Shaping an antibody against a Pedobacter TerB family protein

How can an antibody grip a surface that mixes oily side chains, acidic groups and exposed loop backbone? It must cover the first, accommodate the second and offer hydrogen bonds to the third, all in one pose. That is the problem at this site on a TerB family tellurite resistance protein from Pedobacter. All structures and binding effects here are computed, and experiments would be needed to confirm them.

The target, possibly one domain of the protein: MKLSQLKSFLEQKLELENFRKNIDKEVADYKKQLPKKGASSEVFLEADTDLYLTKPHLSELCNHYLNNGLSADELYYIVDALLLSENVAFENEKLLELTETMTDPYVNGPVTKLVVRKVLDYCLS

The starting antibody Fv: VH: QVQLQQSGAELVRPGTSVKISCKASGYDLTFLPFGWVKQRPGHGLEWIGDIILSSGKTNYNEKFKGKATLTADTSSSTAYMQLSSLTSEDSAVYFCATGRKAFGYWGQGTTLTVSS VL: DIQMTQSSSSFSVSLGDRTTITCKASEDIKYNVAWFQQKPGNAPRLLISGRISGQTGVPSRFSGSGSGKDYTLSITSLQTEDVATYYCQQYYSSPLTFGGGTKLEIK

Numbering runs sequentially along each chain. Antibody residues are marked heavy-chain or light-chain, and all others belong to the target. Initially, CDR-H3 meets the target around Glu86, CDR-H1 lies near Phe90, and CDR-L2 follows the stretch from Ser40 to Ala47. Each mutant is built on and compared with the reference, the best design so far.

What does heavy-chain Tyr27→Asp mean for binding? Predicted binding is reduced. The CDR-H1 tyrosine rests against the target's Tyr52 and Ala89, whereas the mutant has no reliable pose. A short, charged aspartate is probably a poor substitute for a ring covering this largely nonpolar patch.

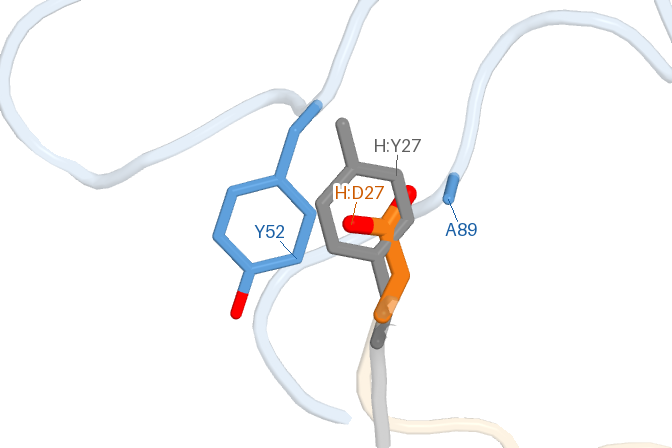
Heavy-chain Tyr27→Asp overlaid on the reference pose near target Tyr52 and Ala89, with the old side chain gray, the new one orange and target residues blue. Dashes in these pictures mark polar contacts in a single prediction; the text counts only contacts that most of the models share.

Is heavy-chain Gly99→Asp with light-chain Ile52→Leu likely to harm binding? Yes, it is predicted to, and the complex cannot be placed with confidence. The glycine only grazes Glu86, while the isoleucine packs against Val43, Leu45 and Leu84. Aspartate may repel the glutamate, or leucine's different branching may fit less well; the pair leaves both possibilities open.

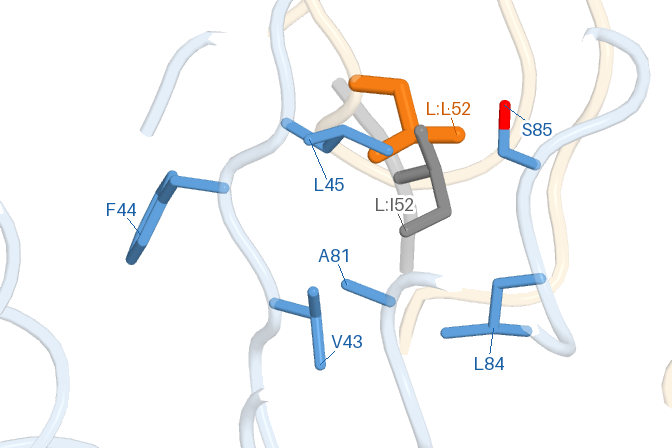
Light-chain Ile52→Leu near target Val43, Leu45 and Leu84.

A colleague expects weaker binding from heavy-chain Phe31→Leu, Gly99→Pro and Gly104→Glu with light-chain Thr56→Arg. Does the prediction agree? Yes, and it yields no dependable pose. In the reference, the phenylalanine contacts Phe90, Asn92 and Glu93, both glycines brush Glu86, and the threonine engages Ala47 and Asn87. A lost ring, a constrained loop or an acid near Glu86 could each hurt, but no single change can be blamed.

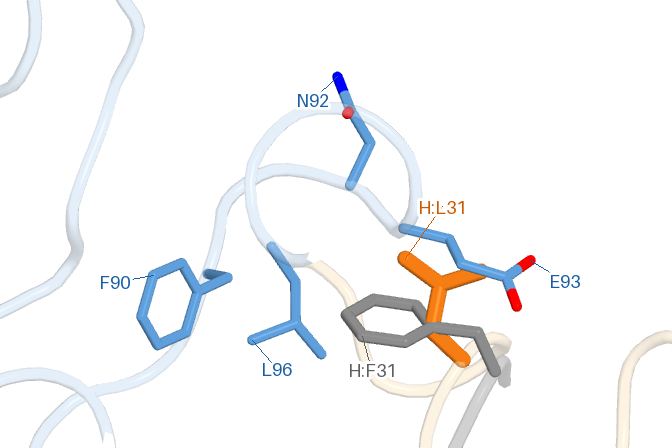
Heavy-chain Phe31→Leu overlaid on the reference pose near target Phe90, Asn92, Glu93 and Leu96.

Would dropping the mutant with heavy-chain Arg100→Lys and Ala102→Ser plus light-chain Ser53→Thr and Gln55→Ser mean missing a better binder? Yes, predicted binding is far stronger, and all four changes enter the reference. The arginine donates hydrogen bonds to the backbone of Leu82, Leu83, Ser85 and Val88. Lysine retains those to Ser85 and Val88, stays against Phe90 and packs on Leu83, though it leaves Leu96. Heavy-chain Ser102 preserves a backbone bond to Glu86. The two light-chain replacements touch the target only lightly, while neighboring light-chain Ile52 gains contact with Ser85. The slimmer lysine may seat more comfortably, but the credit belongs to the group.

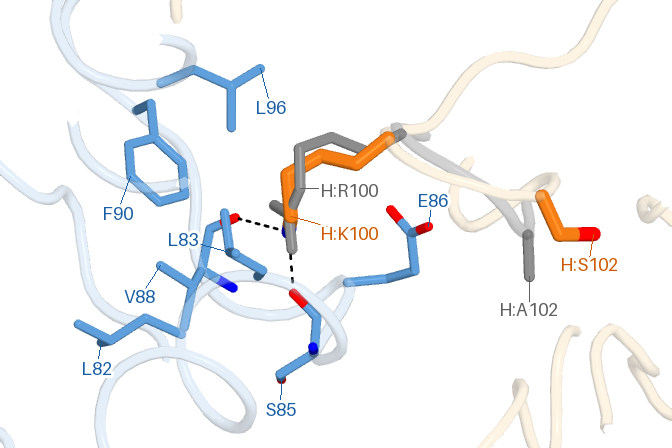
Heavy-chain Arg100→Lys and Ala102→Ser near target Leu83, Ser85, Glu86, Val88 and Phe90.

Would heavy-chain Lys100→Arg with light-chain Ser55→Gln count as affinity maturation? No, these reversions erode predicted affinity. Arginine recovers its wider bonding network and glutamine makes a backbone bond with Ala47, while heavy-chain Tyr105 loses its bond to the Glu86 backbone. At least one of the two replaced residues therefore seems useful, and extra hydrogen bonds need not mean a better fit.

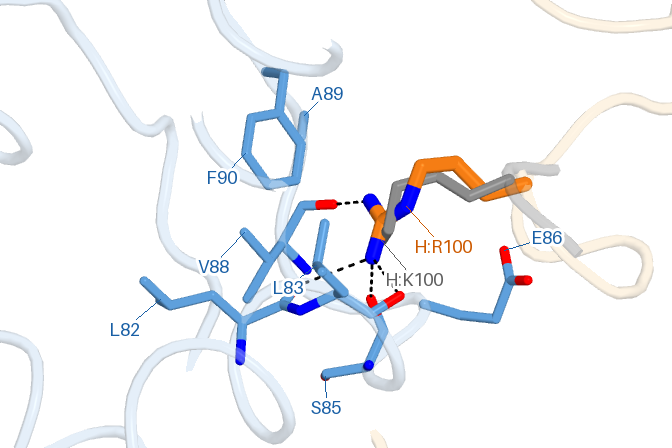
Heavy-chain Lys100→Arg near target Leu82, Leu83, Ser85, Val88 and Phe90.

Should heavy-chain Lys100→Arg, Lys101→Arg and Gly104→Leu with light-chain Ser55→Arg raise or lower binding? They are predicted to lower it sharply, leaving no trustworthy pose. Both lysines bond to Glu86 through their backbones, the glycine skims that residue, and the serine skims Ala47. Every replacement is larger, so crowding is plausible, although its location is unresolved.

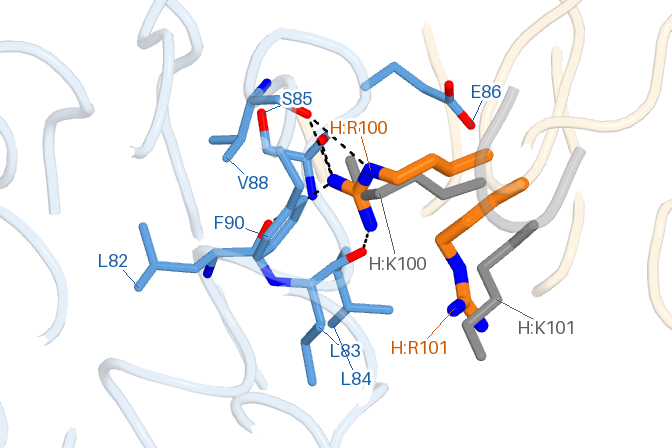
Heavy-chain Lys100→Arg and Lys101→Arg near target Leu83, Leu84, Ser85 and Glu86.

What follows from heavy-chain Leu32→Ile with light-chain Lys30→His? Predicted binding is enhanced, and both are carried forward. Neither original residue contacts the target steadily; afterward, the isoleucine just reaches Leu96 and the histidine remains out of contact. Elsewhere, light-chain Arg51 gains packing on Phe44 and light-chain Thr53 bonds to the Ala47 backbone. The benefit may be indirect, since contacts at the changed positions explain little.

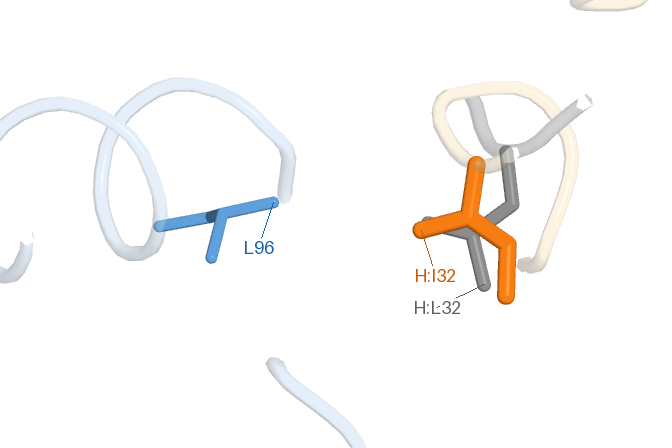
Heavy-chain Leu32→Ile near target Leu96.

Is heavy-chain Asp28→Asn likely to be harmful? No, it is predicted to be about neutral, and the reference stays. Both side chains make only glancing contact with Phe90, which suggests that the charge at this peripheral position matters little.

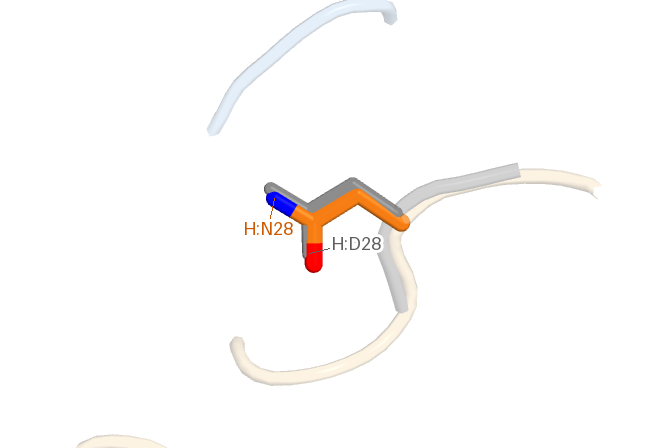
Heavy-chain Asp28→Asn, with no target residue close enough to be drawn.

Is a colleague correct to expect poorer binding from heavy-chain Lys100→Arg with light-chain Arg51→Glu? Yes, predicted binding is much poorer. Light-chain Arg51 forms a salt bridge with Glu42, bonds to the Ser41 backbone and packs on Phe44. Glutamate gives these up and rests on Leu84, while heavy-chain Arg100 makes its familiar backbone bonds. The pose shifts, and despite new contacts elsewhere, light-chain Thr53 loses its bonds to Leu45 and Ala47. Reversing the charge beside Glu42 is a likely cause, though it is not tested alone.

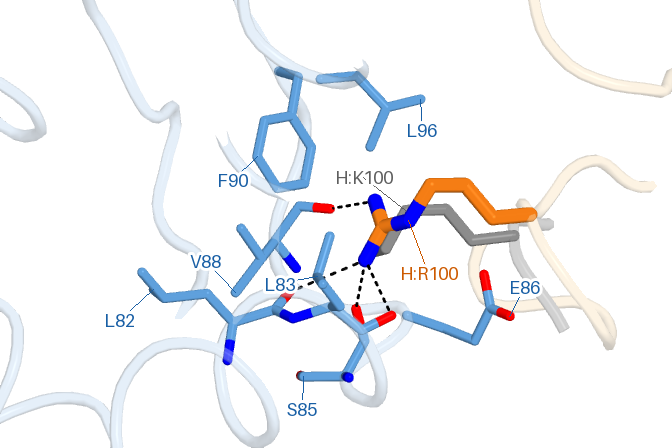
Heavy-chain Lys100→Arg near target Leu82, Leu83, Ser85, Val88 and Phe90.

Would discarding heavy-chain Lys101→Ile with light-chain Ile52→Arg sacrifice a better binder? No, predicted binding declines steeply and no convincing pose emerges. The lysine packs on Leu84 and bonds to Glu86 through its backbone, while the isoleucine nestles among Val43, Leu45, Leu84 and Ser85. Burying arginine in that mostly oily patch is probably costly, and a branched residue in CDR-H3 may add to the damage.

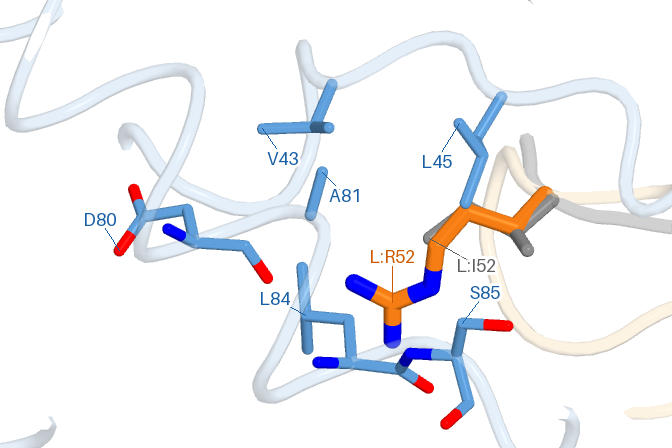
Light-chain Ile52→Arg overlaid on the reference pose near target Val43, Leu45, Leu84 and Ser85.

Would light-chain Thr56→Arg alone be an affinity-maturing change? Yes, predicted affinity rises, and the arginine joins the reference. Threonine's hydrogen bond to Asn87 gives way to a salt bridge with Asp50, apparently because the long, positive side chain can reach that acid. The same change appeared in the earlier mutant carrying heavy-chain Pro99, so a losing combination can conceal a useful member.

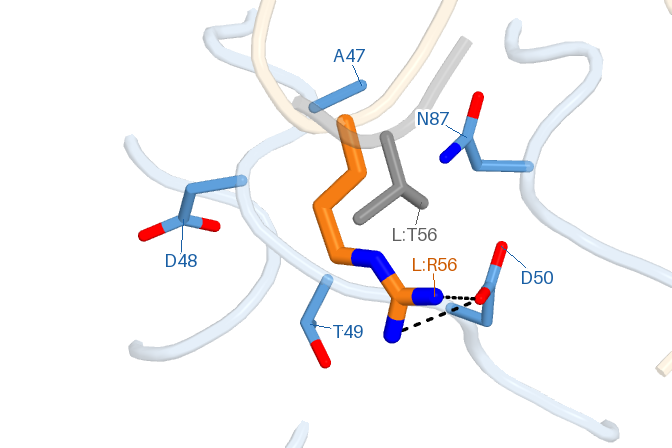
Light-chain Thr56→Arg near target Asp50 and Asn87.

Would heavy-chain Phe31→Tyr be expected to raise or lower binding? Lower it, according to the prediction. Tyrosine keeps the packing against Phe90, Asn92, Glu93 and Leu96 and even adds a hydrogen bond to the Phe90 backbone. The contacts do not explain the loss; perhaps stripping water from the hydroxyl costs more than the bond returns.

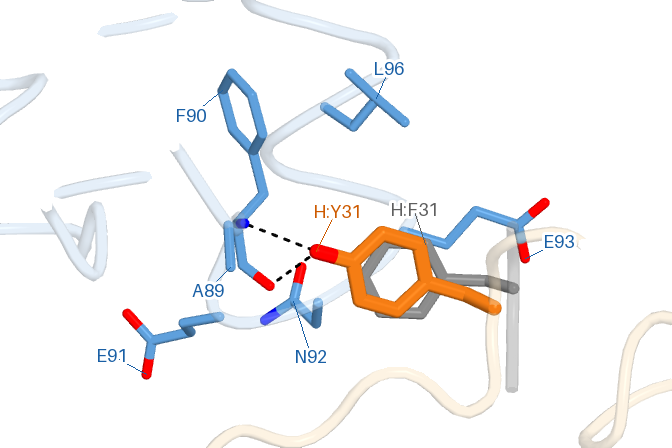
Heavy-chain Phe31→Tyr near target Phe90, Asn92, Glu93 and Leu96.

What is the consequence of heavy-chain Gly99→Val with Lys100→Arg? Predicted binding is reduced. Valine, like glycine, hardly meets Glu86. Arginine retains the bonds to Ser85, Glu86 and Val88, but packs on Glu86 in place of Leu83 and Phe90. Heavy-chain Lys101 and Ser102 lose their backbone bonds to Glu86, and light-chain Leu46 loses its contact there. The added bulk may distort the loop's hold on this glutamate.

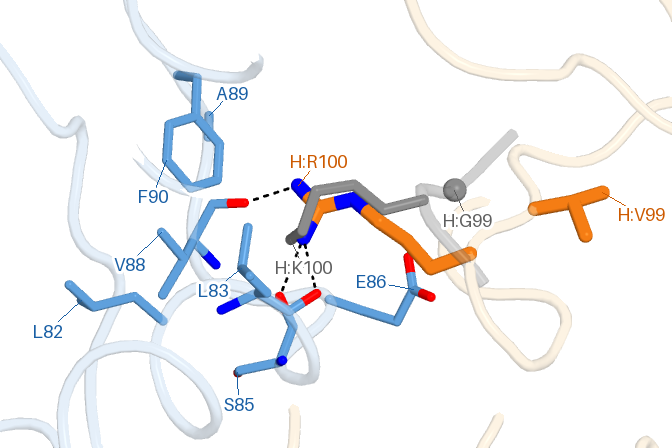
Heavy-chain Gly99→Val and Lys100→Arg near target Leu83, Glu86, Val88 and Phe90.

Is heavy-chain Phe31→Trp with light-chain Thr53→Gly likely to harm binding? Yes, the predicted loss is large. Tryptophan covers the same residues as phenylalanine, but glycine loses threonine's backbone bond with Leu45 and only brushes Val43 and Leu45. The pose moves, light-chain Arg51 parts from Glu42 and Phe44, and heavy-chain Lys101 leaves Leu84. A more flexible CDR-L2, the bigger ring or both could be responsible.

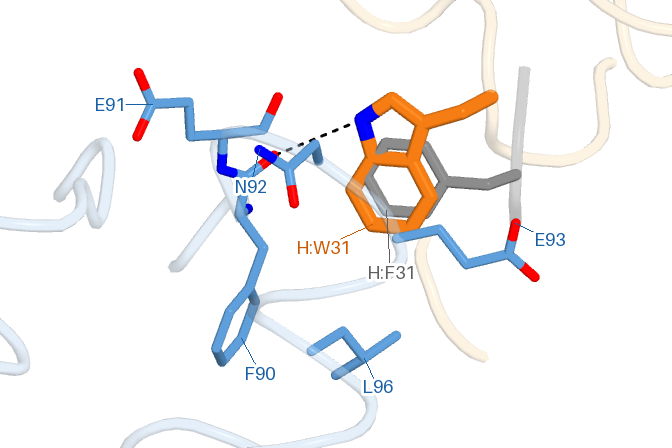
Heavy-chain Phe31→Trp near target Phe90, Asn92, Glu93 and Leu96.

The best design overall carries heavy-chain Leu32→Ile, Arg100→Lys and Ala102→Ser with light-chain Lys30→His, Ser53→Thr, Gln55→Ser and Thr56→Arg. Its interface is modelled confidently, and its predicted binding is far better than at the start.

Its sequence: VH: QVQLQQSGAELVRPGTSVKISCKASGYDLTFIPFGWVKQRPGHGLEWIGDIILSSGKTNYNEKFKGKATLTADTSSSTAYMQLSSLTSEDSAVYFCATGKKSFGYWGQGTTLTVSS VL: DIQMTQSSSSFSVSLGDRTTITCKASEDIHYNVAWFQQKPGNAPRLLISGRITGSRGVPSRFSGSGSGKDYTLSITSLQTEDVATYYCQQYYSSPLTFGGGTKLEIK

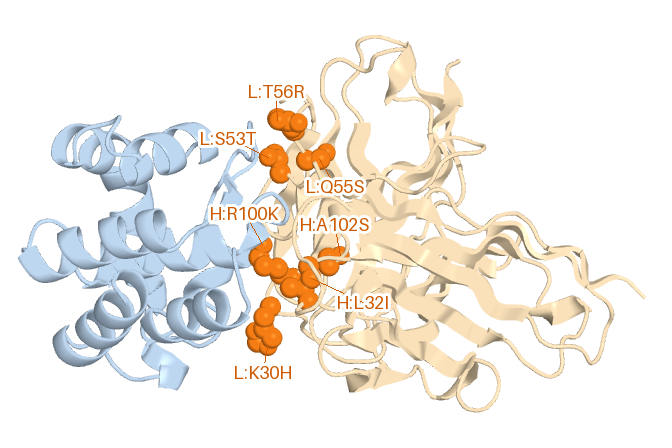
The final complex, with the target pale blue, the antibody pale orange and side chains that differ from the start shown as orange spheres.

What, then, does this target want? The predictions favor a CDR-H3 whose backbone holds Glu86 through heavy-chain Lys100, Lys101 and Ser102, with the first lysine also reaching the backbone of Ser85 and Val88. They favor aromatic cover from heavy-chain Tyr27 over target Tyr52 and Ala89, and from heavy-chain Phe31 beside Phe90. In CDR-L2, they favor nonpolar light-chain Ile52 against Leu45 and Leu84, light-chain Thr53 pairing with the Leu45 backbone, and positive light-chain Arg51 and Arg56 facing Glu42 and Asp50.

They argue against aspartate at heavy-chain position 27 and tyrosine at 31. More tentatively, since these changes come only in combinations, they discourage replacing heavy-chain Gly99 or Gly104, restoring heavy-chain Arg100, or giving the light chain an acid at 51, a charge at 52 or glycine at 53.